User: The target is a UPF0033 domain-containing protein from Mogibacterium, possibly just one domain of it. Where does my starting nanobody sit on it?

Target: MNKVDARGYSCPEPVIMTQNAVKDGTPVEVLVDSMTPVKNISRYAANNKLSMEYSETPEGDYLITLK

Starting nanobody: QVQLVESGGGLVQAGDSLRLSCAASGRTSGLLLMAWFRQAPGKEREFVAAIGILDGDTYYADSVRGRFTISKDNAKNTVNLRMNSLKSEDTAIYYCAASRILSVLRVRSPELYSYWGQGTQVTVSS

Computed backbone of the complex, before any changes:
Amino acid sequence: MNKVDARGYSCPEPVIMTQNAVKDGTPVEVLVDSMTPVKNISRYAANNKLSMEYSETPEGDYLITLK
Amino acid sequence: QVQLVESGGGLVQAGDSLRLSCAASGRTSGLLLMAWFRQAPGKEREFVAAIGILDGDTYYADSVRGRFTISKDNAKNTVNLRMNSLKSEDTAIYYCAASRILSVLRVRSPELYSYWGQGTQVTVSS
């Protein structure tokens, strides 16, 4: 499973990091620290016909899964 | 863990408009799609419209495109369906549905949606 820790990065870096990981294959997990990259990654997923889920971690971060 | 409650159904004449609303409550964090499906007697549930919760992108069945509009109110976790130019073939029970999965390829499939309302009847007479 490709895992990406994109916390602490400003747009567009979390999306770029996600795109690069998806090139290596799905599923991909992405950890982000706000809803802004969640929203941007959801648009990327929709545009590329990937399935997406997300949830909030106990630490208040967000974990995204793309398949 | 998510409750969906539809409202706004009723009896109208062909050519009229109606507005349906769906309120989501409970553990709504993580929802990515909300949709309307409908089912006429003796038919399978069919997709009507969906909206992405985060990006607001909309999806419509061909049979309603240009006549129905789906919209969302993020502050209230409410999704609306404005139905214009109603026809007798629009008569059905309308169901609100929601999913924690965003999938454009499956947005029209009932199997994508884990949460369903009880439905609201729309009857369009000639």
């Amino acid at each position: 499973m490709n895992k990406v820790d994109a916390r602490g990065y400003s747009c567009p870096e979390p999306v770029i990091m996600t795109q690069n990981a998806v090139k290596d294959g799905t599923p991909v997990e992405v950890l982000v620290d706000s809803m802004t990259p969640v929203k941007n990654i959801s648009r990327y997923a929709a545009n590329n016909k990937l399935s997406m889920e997300y949830s909030e971690t106990p630490e208040g971060d967000y974990l995204i899964t793309l398949k | 863990q998510v409750q969906l409650v539809e409202s706004g159904g009723g009896l109208v004449q062909a050519g009229d408009s109606l507005r349906l609303s769906c309120a989501a409550s409970g553990r709504t964090s993580g929802l990515l799609l909300m949709a309307w499906f409908r089912q006429a007697p003796g038919k399978e549930r069919e997709f009507v419209a969906a909206i992405g919760i985060l990006d607001g992108d909309t999806y419509y069945a061909d049979s309603v495109r240009g006549r129905f509009t789906i919209s969302k109110d993020n502050a209230k976790n409410t999704v609306n369906l404005r139905m214009n130019s109603l026809k007798s073939e629009d008569t059905a029970i309308y169901y609100c549905a929601a999913s924690r999965i965003l999938s454009v390829l499956r947005v029209r499939s009932p199997e994508l949606y884990s949460y369903w309302g009880q439905g609201t009847q729309v009857t369009v007479s000639s």

Model: The site spans a helix, including target M35 to A46, a loop at K49 and L50, and a strand from S51 to E56. Numbering is sequential along each chain, with no antibody scheme. Every structure and binding outcome here is computed rather than measured.

Binder L32 in CDR1 lies against the strand. In CDR2, L54 rests on the helix and D57 forms a salt bridge with target R43. CDR3 residues I101 to L105 touch all three parts.

User: What does L102->W do in CDR3?

Model: It makes a far poorer predicted binder. Binder L102 sits against target S42 and shares a backbone hydrogen bond with target M52, whereas the mutant has no reliable placement. The large indole may not fit between helix and strand.

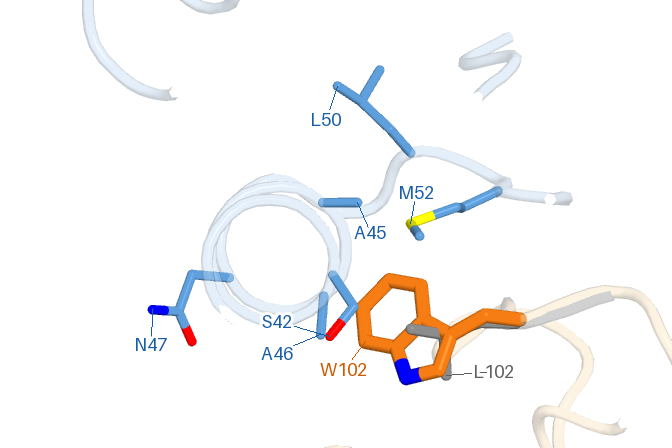
L102->W overlaid on the earlier pose, with the old side chain gray, the new one orange and target residues, including S42, A46 and M52, blue. The close-ups each come from a single predicted structure, whose polar contacts are dashed; only those that persist from model to model count as bonds in the text.

User: How about G30->T in CDR1?

Model: This mutant is a better predicted binder and becomes the running best. Glycine only grazes target Y54, while threonine packs against it, probably helping by giving the ring a side chain to rest on. Binder S29 also gains a backbone hydrogen bond to target Y54, though binder L32 and I101 lose their packing with target E53.

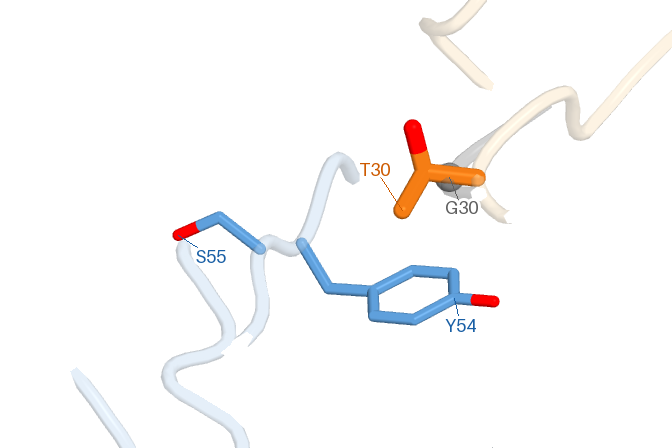
G30->T beside target Y54 and S55.

User: And L102->Q?

Model: It is predicted to destabilize the complex greatly. Leucine's contacts with target S42 and M52 give way to an uncertain pose. A polar amide may be a poor substitute for hydrocarbon here.

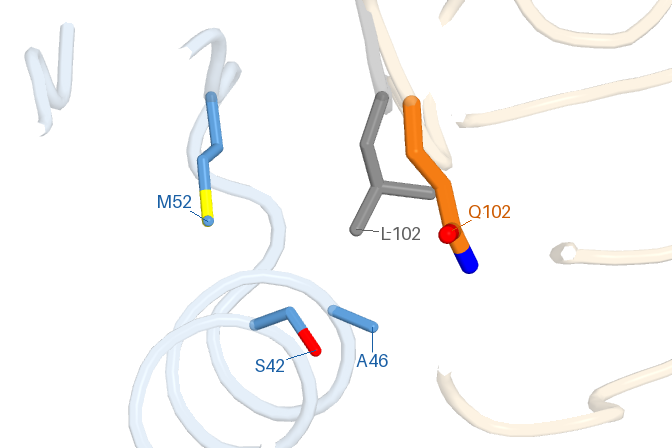
L102->Q with target S42, A46 and M52.

User: What happens with L102->V?

Model: The result is a much poorer predicted binder, with no dependable pose. Valine is hydrophobic but shorter and branched nearer the backbone, so it may fail to reproduce leucine's fit against target S42. Hydrophobicity alone seems insufficient.

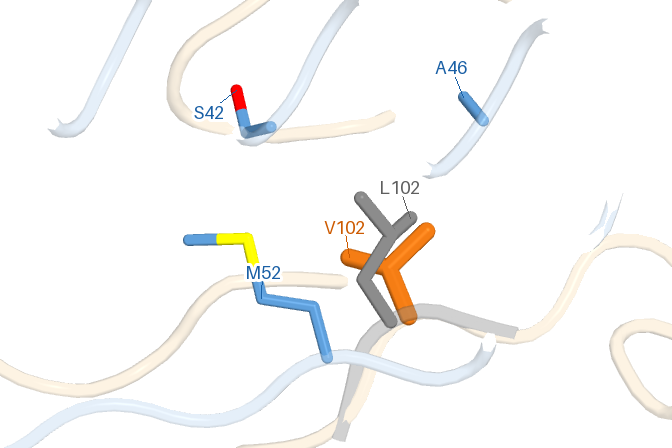
L102->V near target S42, A46 and M52.

User: What about T30->K?

Model: This is a far poorer predicted binder than the running best. Threonine nestles against target Y54, but the lysine mutant cannot be placed confidently. A long, charged chain probably suits that aromatic surface less than a compact one.

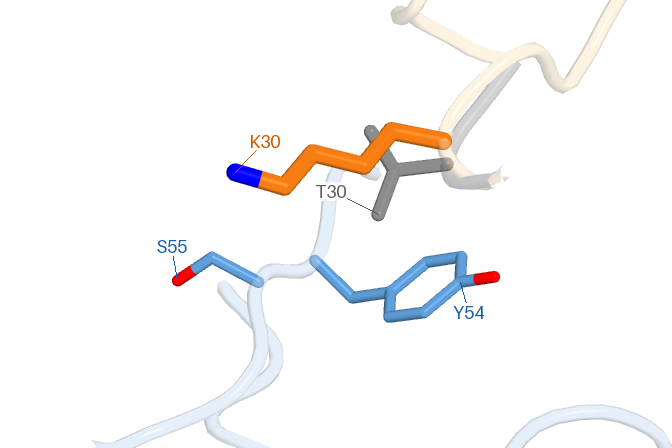
T30->K next to target Y54 and S55.

User: How does L32->A fare in CDR1?

Model: The mutation is predicted to destabilize the complex severely. Leucine covers target M52 and Y54, and with alanine the pose becomes uncertain. A lone methyl probably cannot span that hydrophobic patch on the strand.

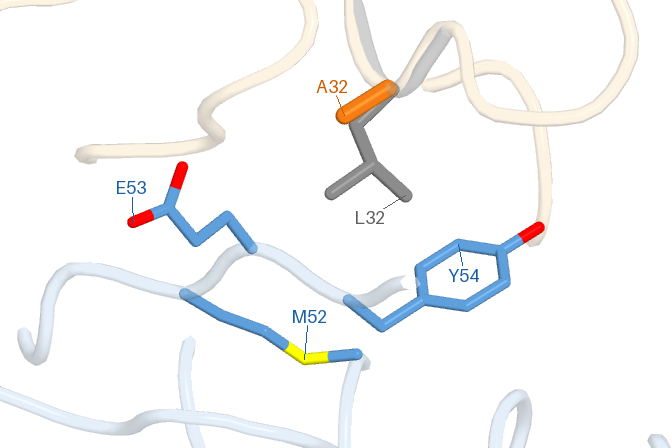
L32->A with target M52, E53 and Y54.

User: And L105->A in CDR3?

Model: It gives a much poorer predicted binder. Leucine lies against target K49, while the mutant has no settled placement. Lysine offers a hydrocarbon stem below its charged tip, and alanine may be too short to reach it.

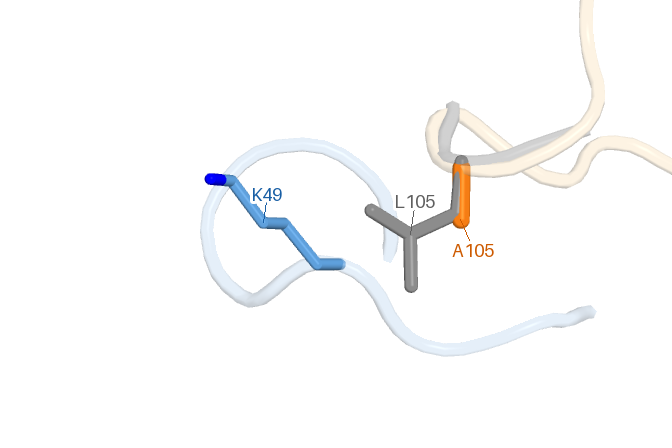
L105->A beside target K49.

User: What does L102->K do?

Model: Strong destabilization is predicted. No trustworthy pose remains to show the contacts leucine makes with target S42 and M52. Tucking lysine's charge between helix and strand would plausibly cost it favorable contact with water.

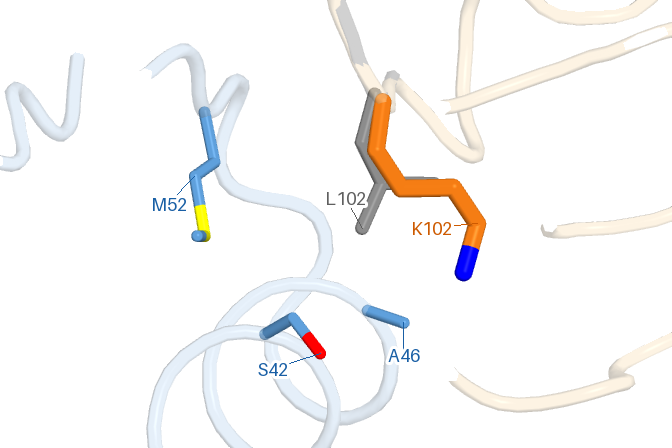
L102->K among target S42, A46 and M52.

User: How about L102->Y?

Model: That mutant is also a far poorer predicted binder. Its position is unresolved, where leucine has a defined seat on target S42. As with tryptophan, a rigid ring may crowd the backbone pairing with target M52.

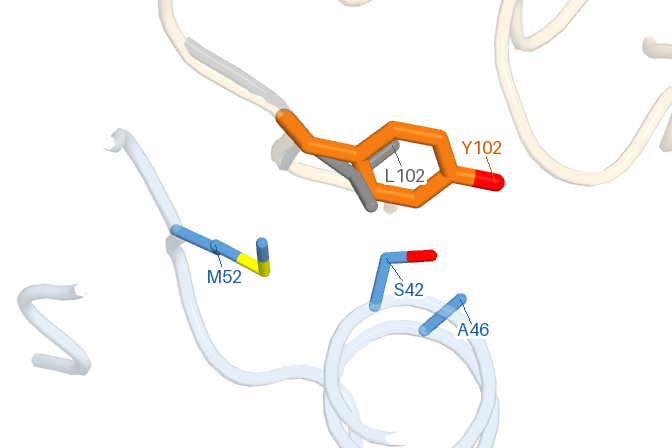
L102->Y with target S42, A46 and M52.

User: And L102->E?

Model: Glutamate is predicted to destabilize the complex sharply. The arrangement against target S42 and M52 is no longer reliably modelled. Since both charges fare badly, this spot seems to prefer an uncharged side chain of leucine's shape.

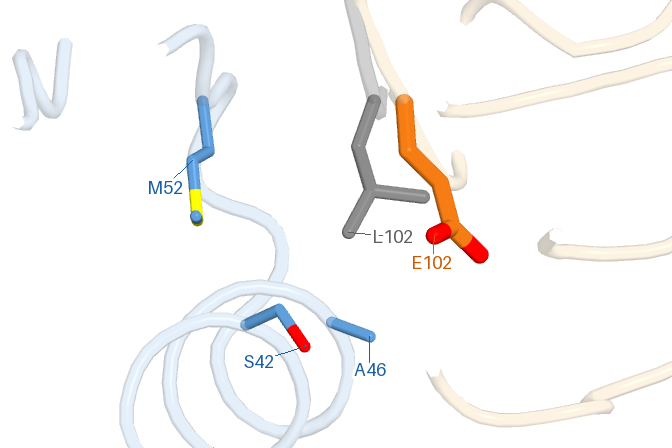
L102->E near target S42, A46 and M52.

User: What happens with L54->D in CDR2?

Model: It yields a far poorer predicted binder. In the running best, binder L54 leans on target K39, and the mutant lacks a convincing pose. Aspartate might seem a natural partner for lysine, but the useful contact is probably with lysine's carbon chain.

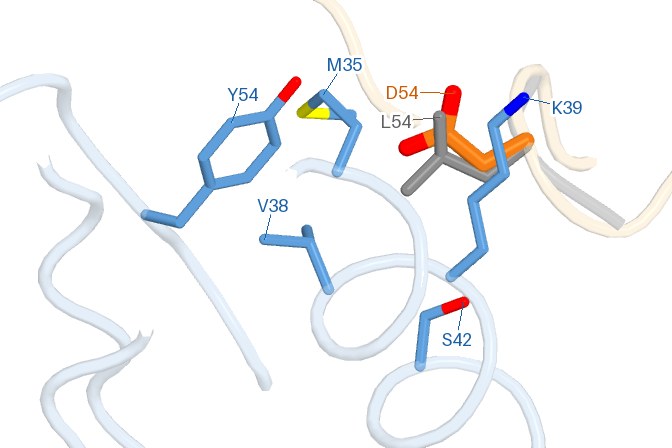
L54->D with target M35, V38, K39 and S42.

User: What about S103->T in CDR3?

Model: This is a poorer predicted binder, so serine stays. In the running best, binder S103 both touches and hydrogen bonds to target S51. Threonine keeps the packing but loses the bond, perhaps because its extra methyl turns the hydroxyl away.

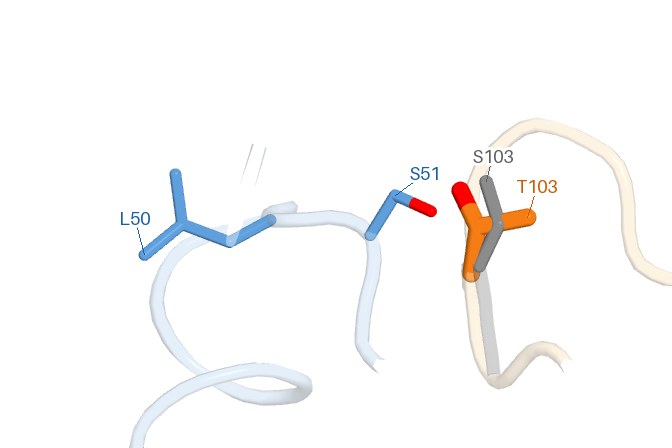
S103->T beside target L50 and S51.

User: How does L54->Q fare?

Model: It is predicted to destabilize the complex greatly. Leucine's packing against target K39 gives way to an uncertain placement. Glutamine is neutral, which suggests that aspartate's problem goes beyond charge to the loss of a well-fitting nonpolar surface.

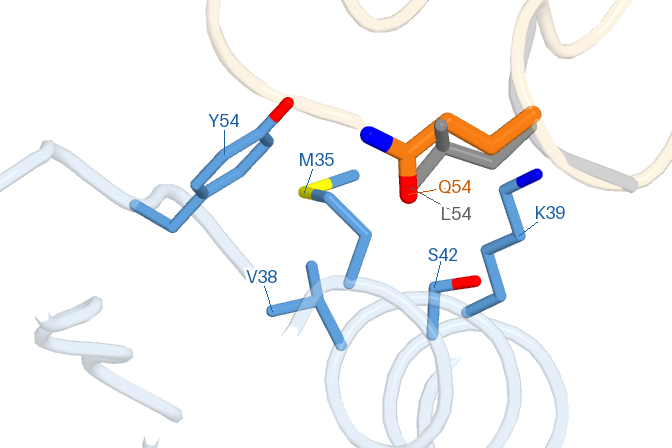
L54->Q near target M35, V38, K39 and S42.

User: And S29->N in CDR1?

Model: This mutant is a far better predicted binder, and the running best now carries S29->N + G30->T. Asparagine keeps the backbone hydrogen bond to target Y54 and adds a hydrogen bond to target E56. Its amide reaches farther than serine's hydroxyl and can donate to a carboxylate, which may explain the gain.

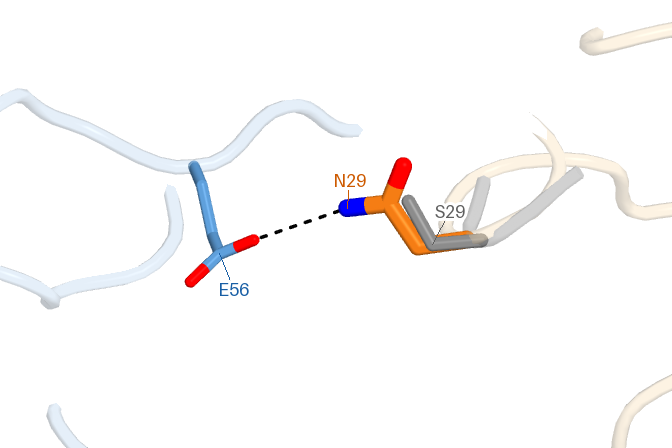
S29->N with target E56.

User: What does S103->M do?

Model: It makes a much poorer predicted binder. Methionine still touches target S51 but loses serine's hydrogen bond to it. Threonine loses that bond at less cost, so methionine's length or lack of a hydroxyl may add a penalty.

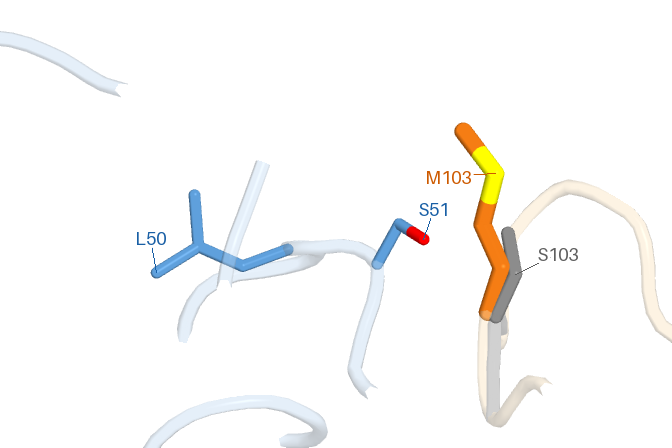
S103->M next to target L50 and S51.

User: What about L102->E, now that binder N29 is present?

Model: Again it is predicted to destabilize the complex severely. Leucine still meets target S42 and M52, and glutamate again leaves no credible pose. The CDR1 gain apparently cannot offset this change in CDR3.

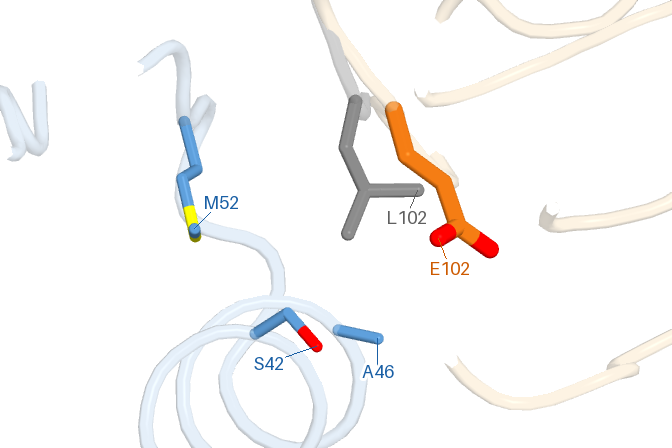
L102->E among target S42, A46 and M52.

User: How about L54->Y?

Model: Tyrosine gives a far poorer predicted binder. Binder L54 now packs against target M35, V38 and K39, while the mutant cannot be placed with confidence. The ring may be too bulky for this patch of helix, so shape seems to matter alongside nonpolar character.

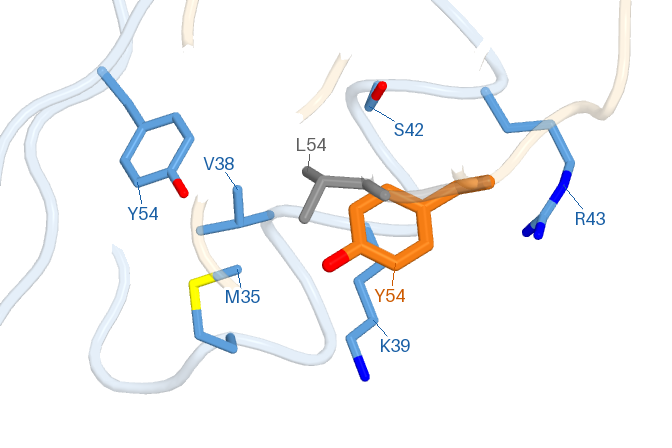
L54->Y with target M35, V38, K39, S42 and R43.

User: And D55->T in CDR2?

Model: It is predicted to stabilize the complex and joins the running best. Aspartate makes only glancing contact with target R43. Threonine packs against target S42 and R43 and forms a backbone hydrogen bond to R43, while binder L54 gains contact with S42. A closer fit to the helix appears to be worth more than a loosely placed negative charge.

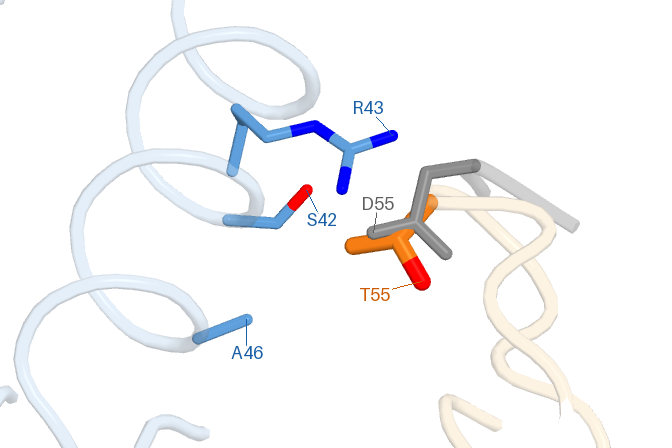
D55->T beside target S42, R43 and A46.

User: Which design is best overall?

Model: The one carrying S29->N + G30->T + D55->T, a far better predicted binder than the start, with a confidently modelled interface. Its N29 keeps the backbone bond to target Y54, but the bond to target E56 is absent, so that explanation for asparagine's benefit stays tentative.

Final nanobody: QVQLVESGGGLVQAGDSLRLSCAASGRTNTLLLMAWFRQAPGKEREFVAAIGILTGDTYYADSVRGRFTISKDNAKNTVNLRMNSLKSEDTAIYYCAASRILSVLRVRSPELYSYWGQGTQVTVSS

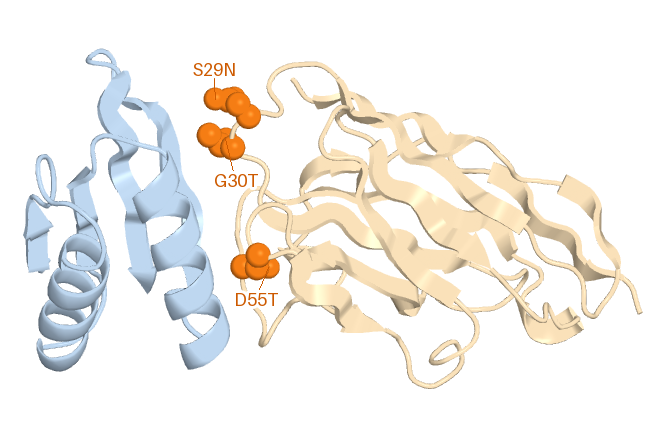
The whole final complex, with the target pale blue, the binder pale orange and the side chains that differ from the start as orange spheres.

User: What does this target want from a binder?

Model: The predictions favor leucines at four binder positions: L32 on the strand around target M52 and Y54, L54 on the helix around target V38 and K39, L102 against target S42 with its backbone paired to M52, and L105 along target K49.

Around them, they favor compact, neutral polar residues: N29 and T30 by target Y54, T55 by target S42 and R43, and S103 by target S51, although its hydrogen bond appears in only some models. Binder D57 pairs with target R43, and binder I101 and V104 touch target E53 and A46 respectively, but no mutant tests those three.

The predictions argue against trimming binder L32 or L105 to alanine, putting polar, charged or aromatic residues at L54 or L102, shortening L102 to valine, placing lysine at position 30, or enlarging S103.